# Substitutions in a minibinder against a DUF3870 protein

The target is a DUF3870 domain-containing protein from Bacillota.

Target sequence: MYNKNTVYVIGHGKTSNDNAITERFKIFFIGFIIDTETDEIVDIGCSTTIPTTEEFIAGIFVGRKFDKFYEDIEQEVIRRYFGSSQKAIVVAYKDALKKYQEVKEKYY

Starting binder sequence: SPVELPEEDLNEFQRFLLQFIRRIIRYMGGKEADSDPTIIENSDGSLIIRIGRWVFFVIDGVVFQLPN

Predicted structure:
Amino acid sequence: MYNKNTVYVIGHGKTSNDNAITERFKIFFIGFIIDTETDEIVDIGCSTTIPTTEEFIAGIFVGRKFDKFYEDIEQEVIRRYFGSSQKAIVVAYKDALKKYQEVKEKYY
Amino acid sequence: SPVELPEEDLNEFQRFLLQFIRRIIRYMGGKEADSDPTIIENSDGSLIIRIGRWVFFVIDGVVFQLPN
């Protein structure tokens, strides 16, 4: 039985490996747990994160609305997160938002 | 037919997905979040993931909890 009020959506973005020899891209994932009644982000999980870094990223998103793209969320990531995944966080946010909107229109 | 994936053969997305599903189970108050998983890949790339009594269906980056 599905939880009627909660949806689980995973967004992904790419980070570049700064090792010039390999030039590898790592895929960065953020999973969002969202209450569909309020559009509130309840929790998140990140793919490659030391636990304290995950908690820092969660602090930007948890409690925020997921009904549209919010520039102040993007600006908070840019202003406060100086890791190699900064751009990937924003891309994953946009990707997950698109998926959430589609699921909400289709099923909720 | 569906193919069971050993945990050691998971790609990066599937490894994250397993960790994210364990977080979902803990959020719901489940005690079995760290149990050994059974992971089935369907021909369309969707997954069925069982951890303890919890069963999830995953397609296109969306996770659905299935009835127990």

All structures and binding outcomes here are computed predictions, not measurements.

## Trial 1

Q: Should Q19Y+F20T be avoided in the starting binder?

A: Yes, predicted binding drops sharply. In the binder's first helix, F20 lies against target I10, G31, F32, I33 and G45, while Q19 has no lasting contact. The variant cannot be placed reliably, probably because small, polar threonine cannot cover that hydrophobic strand surface, though Q19Y may contribute.

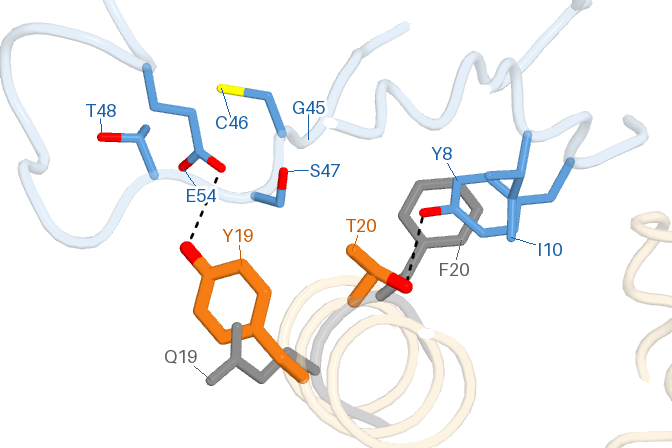
Q19Y+F20T near target Y8, I10 and G45, with old side chains gray, new ones orange and target residues blue. Only one of the repeated predictions is pictured each time, with dashes for its possible hydrogen bonds; the description keeps to bonds found in a majority of the models.

## Trial 2

Q: Judge the E12Q+I24Y variant: does binding drop?

A: Yes, it is predicted to drop steeply. Binder E12 only grazes target I27 and F29, whereas I24, further along the helix, rests on target Y8. No dependable complex emerges; tyrosine may be too bulky at position 24.

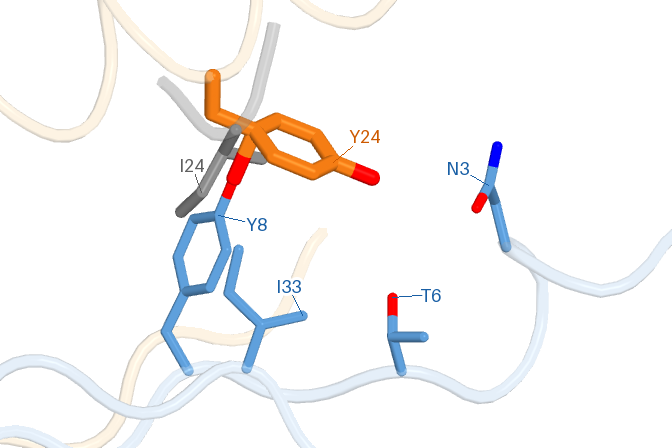
I24Y beside target T6, Y8 and I33.

## Trial 3

Q: Evaluate E12L+R23E: better binder, worse binder, or equivalent?

A: A far worse predicted binder, with no clear binding mode. Binder R23 forms salt bridges with target D43 and E54 and hydrogen-bonds to the target's I44 backbone. Glutamate would face like charges, a likelier cause than the change at peripheral binder E12.

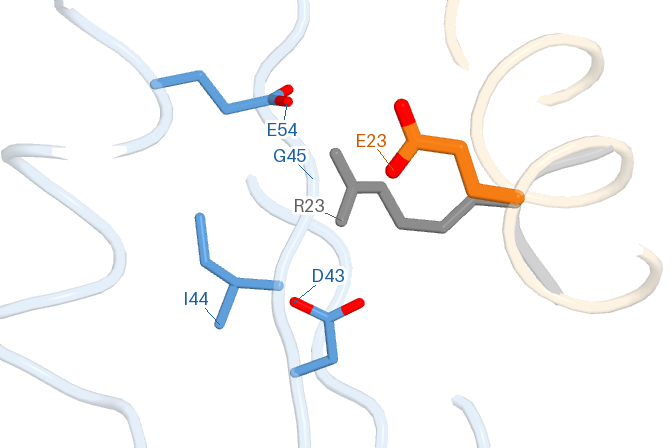
R23E laid onto the earlier pose, near target D43, I44 and E54.

## Trial 4

Q: How does F16L+Q65I bind compared with the current lead, still the starting design?

A: It is predicted to bind much more weakly, and its placement is uncertain. The binder's helical F16 nestles among target I10, F29 to G31 and G45 to S47, where glycines plausibly leave room for a flat ring. Leucine may fill this poorly. Binder Q65, on the fourth strand, only brushes target Y8.

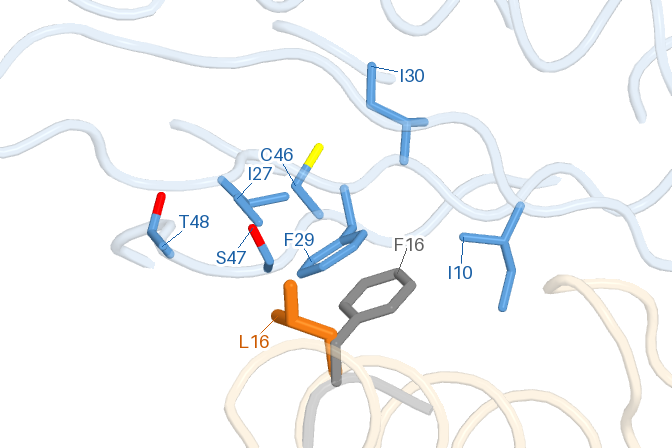
F16L laid onto the earlier pose, near target I10, F29 and C46.

## Trial 5

Q: Should F16Y+L17S be avoided?

A: Yes, modelled binding falls heavily, leaving no trustworthy pose. Tyrosine brings a hydroxyl into the binder's largely nonpolar F16 site, while serine replaces a helix-favoring leucine that skims target I10. Either could be responsible.

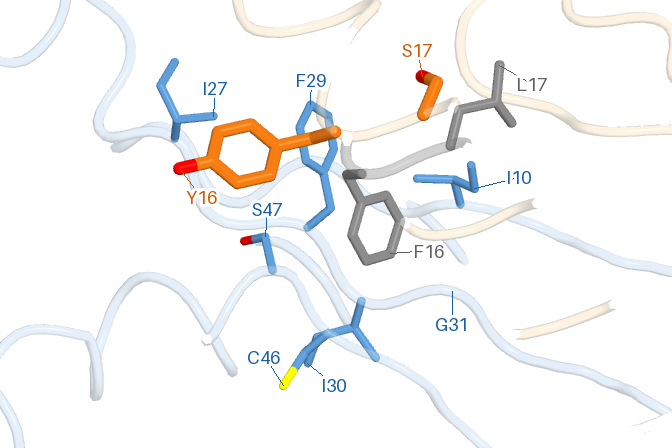
F16Y+L17S with target I10, F29 and G31.

## Trial 6

Q: Judge M28Q+V63I: does binding drop?

A: No, predicted binding climbs, and both substitutions are carried forward. Binder M28 hardly reaches target N3 and Y8, but glutamine hydrogen-bonds to Y8. On the binder's fourth strand, I63 keeps valine's backbone hydrogen bond and packing with target Y8, and its longer side chain also meets target I10. Either gain could explain the improvement.

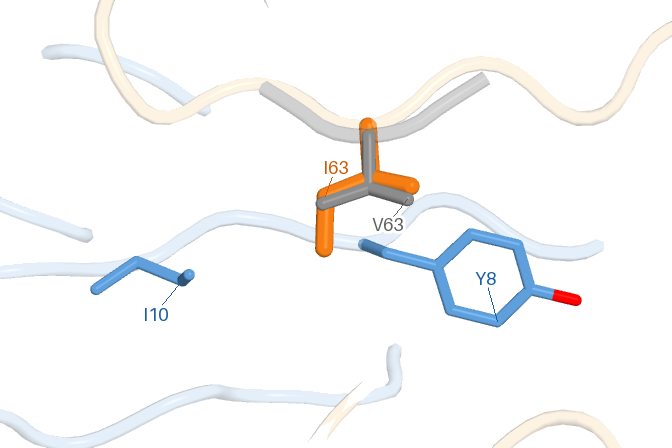
V63I against target Y8 and I10.

## Trial 7

Q: Evaluate E12F+I59K: better, worse, or equivalent?

A: A better predicted binder, which becomes the current lead. Binder E12 leans on target F29 alone, whereas phenylalanine spreads over I27, F29 and S47, a mostly hydrophobic patch suited to a ring. Neither residue at binder position 59 holds a contact, so F12 is the likelier contributor. Binder F20 meanwhile loses touch with target I10.

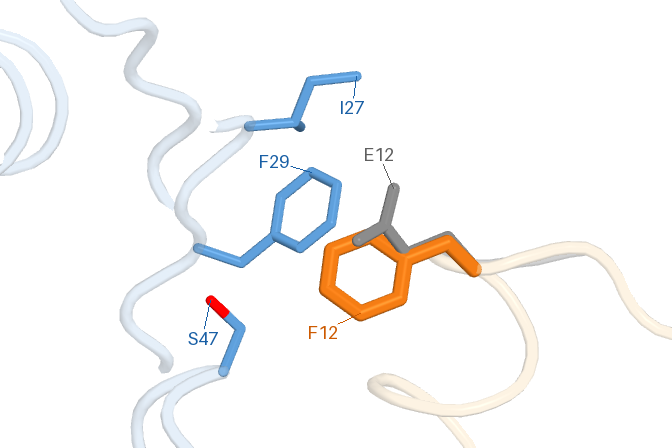
E12F with target I27, F29 and S47.

## Trial 8

Q: How does L17F+F64V bind compared with the current lead?

A: Far more weakly in the prediction, without a settled orientation. Binder L17 now contacts target I10, and binder F64 meets Y107 on a target helix. A ring at 17 may crowd the interface, while valine at 64 may fall short of Y107.

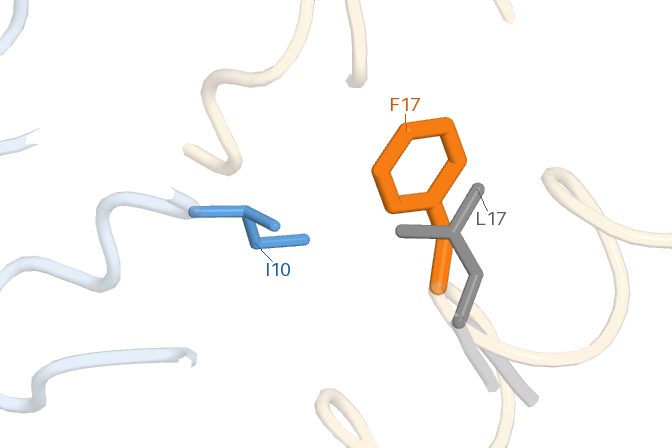
L17F beside target I10.

## Trial 9

Q: Should Q65F+L66F be avoided?

A: Not necessarily; it is predicted to be about neutral, and the current lead stays. Binder F65 rests against target Y2, which Q65 and L66 only graze, and F66 finds no steady partner. Binder Q28 gains contacts with target Y2, N3 and T6, while binder L17 loses target I10. The added contacts bring no evident benefit.

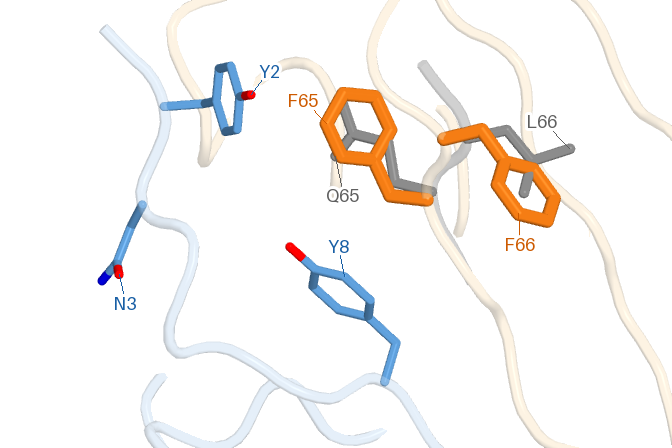
Q65F+L66F near target Y2, N3 and Y8.

## Trial 10

Q: Judge F16I+G61E: does binding drop?

A: Yes, computed binding plunges, and no reliable complex forms. Isoleucine removes the binder's broadly engaged F16 ring. Binder G61, in a loop, makes a backbone hydrogen bond with target I10, perhaps using a conformation that glutamate adopts less easily. Both are plausible causes.

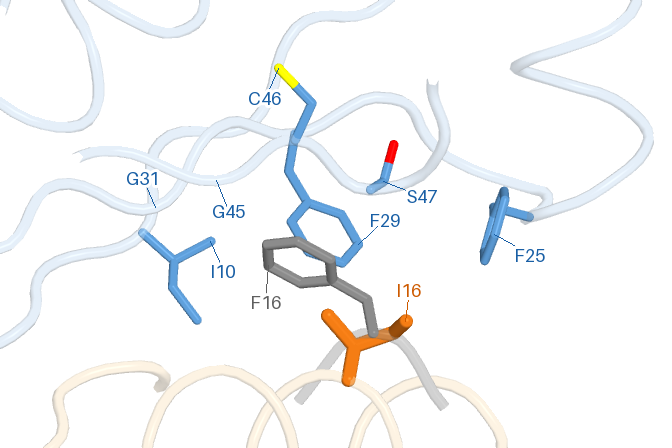
F16I among target I10, F29, G31 and G45.

## Trial 11

Q: Evaluate I24W+I63F: better, worse, or equivalent?

A: A much worse predicted binder, whose position is unresolved. Binder I24 fits against target Y8 and I33, and binder I63 against target Y8 and I10. Larger rings may overfill this region, consistent with the I24Y variant.

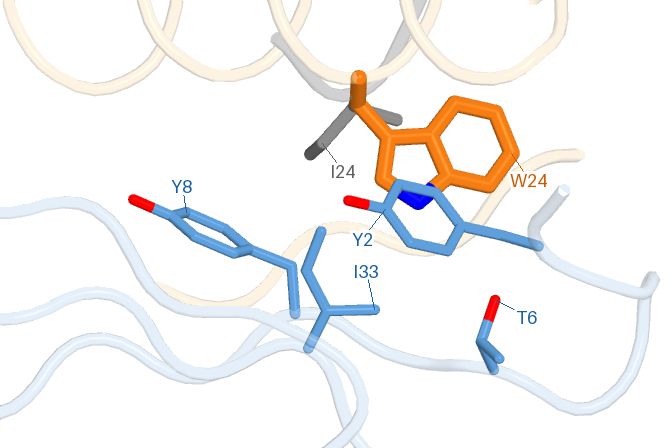
I24W near target Y2, Y8 and I33.

## Trial 12

Q: How does F16W+V62L bind compared with the current lead?

A: It is predicted to bind more weakly. Binder W16 occupies phenylalanine's site and hydrogen-bonds to the target's C46 backbone, while binder L62 retains valine's contacts with target V9 and V103. However, binder F13, L17 and F20 lose target H12, I10 and F32, respectively, suggesting that the larger ring nudges the helix aside.

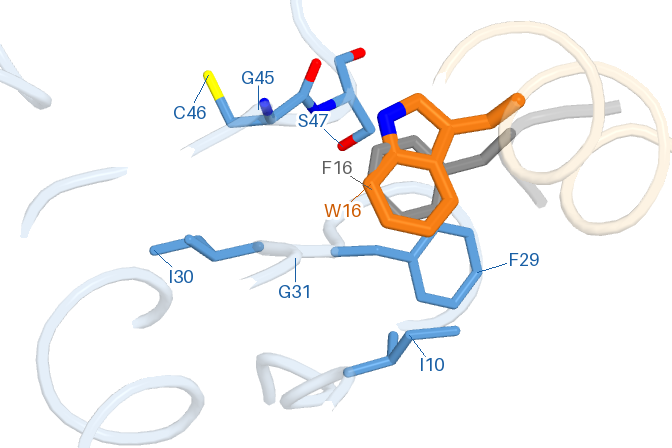
F16W among target I10, F29 and C46.

## Trial 13

Q: Should F13Y+L17V be avoided?

A: No, it boosts predicted binding, and both substitutions join the current lead. Binder F13 touches target I10, H12 and F29, but Y13 keeps only F29. Binder V17 scarcely reaches target I10, which leucine contacts. Binder F12 gains target T49, possibly through a small helix shift, but the contacts do not clearly explain the improvement.

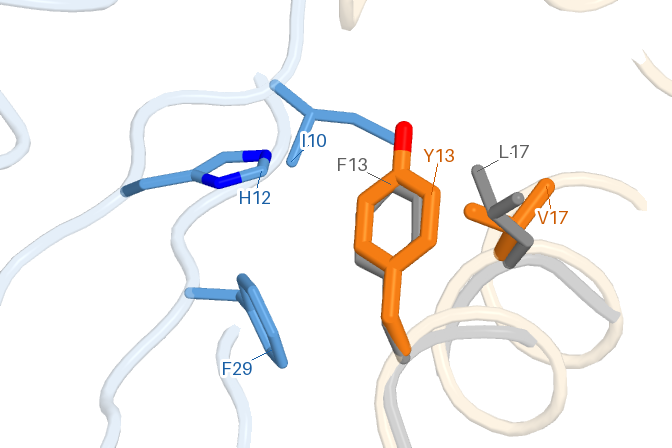
F13Y+L17V with target I10, H12 and F29.

## Trial 14

Q: Judge Y13F+F16Y: does binding drop?

A: Yes, predicted binding drops greatly. Binder F13 regains target I10, while binder Y16 hydrogen-bonds to the backbones of target G31 and G45 but loses packing against I30 and G31. Binder F12 also loses target T49. The new bonds may not repay burying a hydroxyl, although reversing F13Y could matter too.

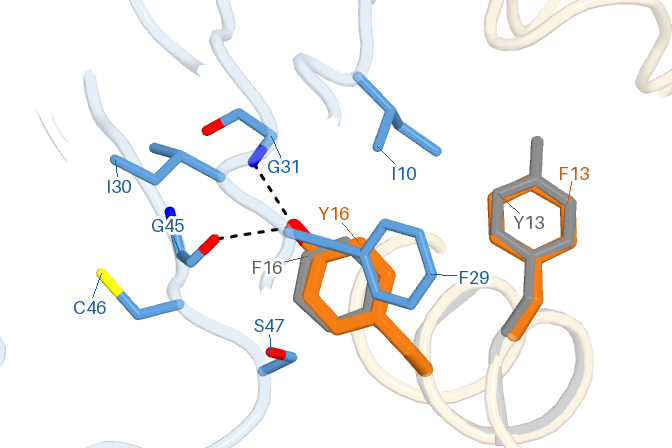
Y13F+F16Y near target F29, G31 and G45.

## Trial 15

Q: Evaluate D60G+F64L: better, worse, or equivalent?

A: About equivalent in the prediction, so neither substitution is kept. Binder loop position 60 only brushes target K99 either way. Binder L64 gives up phenylalanine's contact with target Y107, and binder F12 loses target T49, so neither contact appears essential. That makes L17F the likelier problem in trial 8.

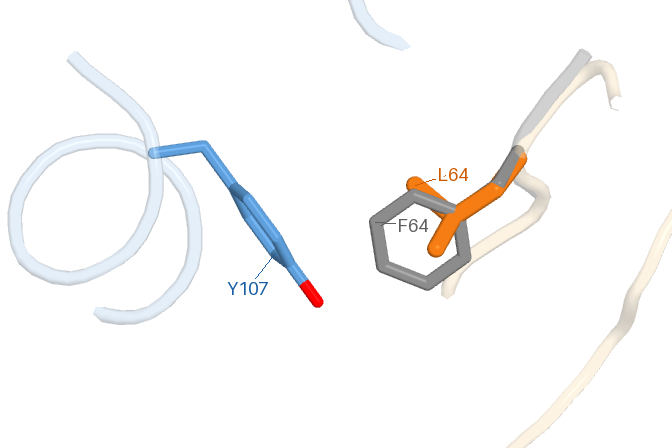
F64L with target Y107.

## Trial 16

Q: How does F16I+F20L bind compared with the current lead?

A: It is expected to bind far more weakly, with no convincing placement. The binder's F16 and F20 rings both cover target G31 and G45. Their replacements remain hydrophobic, which suggests that size and flatness matter here too.

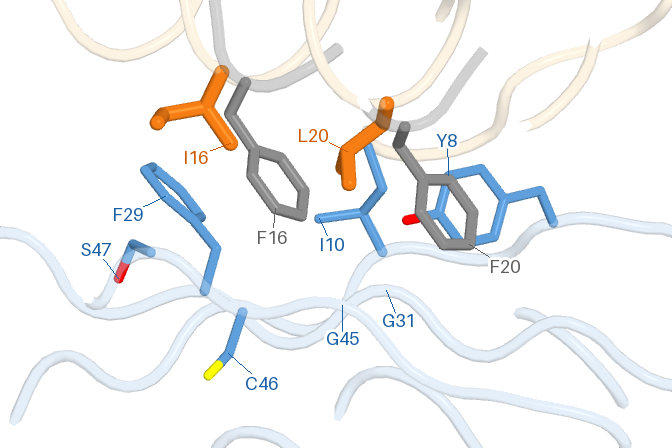
F16I+F20L near target I10, G31 and G45.

## Trial 17

Q: Should F16H+G61I be avoided?

A: Yes, predicted binding falls severely, and the pose becomes uncertain. Histidine is flat but smaller and more polar than binder F16, probably a poor partner for target I10 and F29. Isoleucine may also distort the binder loop where G61 bonds to the target's I10 backbone.

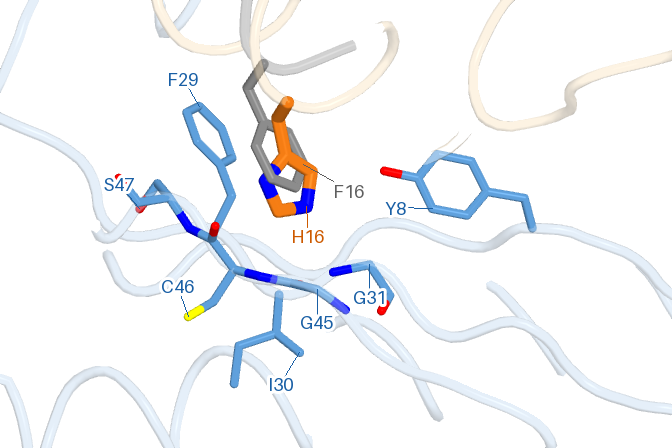
F16H among target F29, G31, G45 and C46.

## What this target wants

The best design comes from trial 13 and carries E12F+F13Y+L17V+M28Q+I59K+V63I. It is predicted to bind far better than the start, with a confidently modelled interface.

Final binder sequence: SPVELPEEDLNFYQRFVLQFIRRIIRYQGGKEADSDPTIIENSDGSLIIRIGRWVFFVKDGVIFQLPN

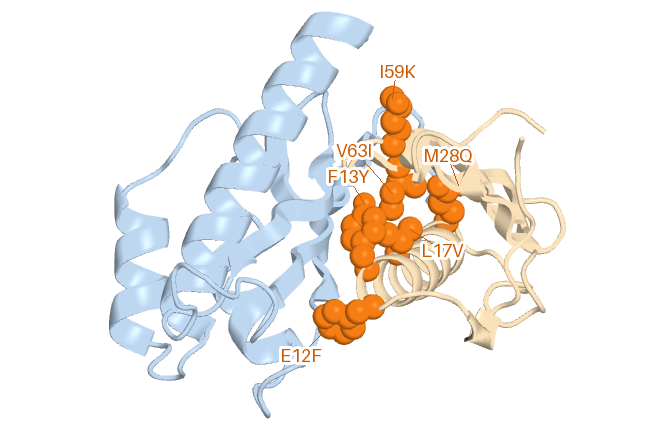
The final complex, with the target pale blue, the binder pale orange and side chains that differ from the start as orange spheres.

Because substitutions come in pairs, individual preferences are inferences. The predictions favor a binder helix that lays phenylalanines 16 and 20 over target G31 and G45, with positively charged R23 facing target D43 and E54. They also favor aromatic binder F12 and Y13 beside target F29, and a modest aliphatic residue at 17.

Around target Y8, they favor binder isoleucines at 24 and 63 and hydrogen-bonding Q28, with binder Y27 covering target I33 and V42 nearby. Binder G61 and I63 supply backbone bonds to the target strand, while binder positions 64 to 66 seem more tolerant.

The predictions disfavor every tested replacement of binder F16, F20 or G61, a negative charge at 23, serine or phenylalanine at 17, and bulky rings at 24 or 63.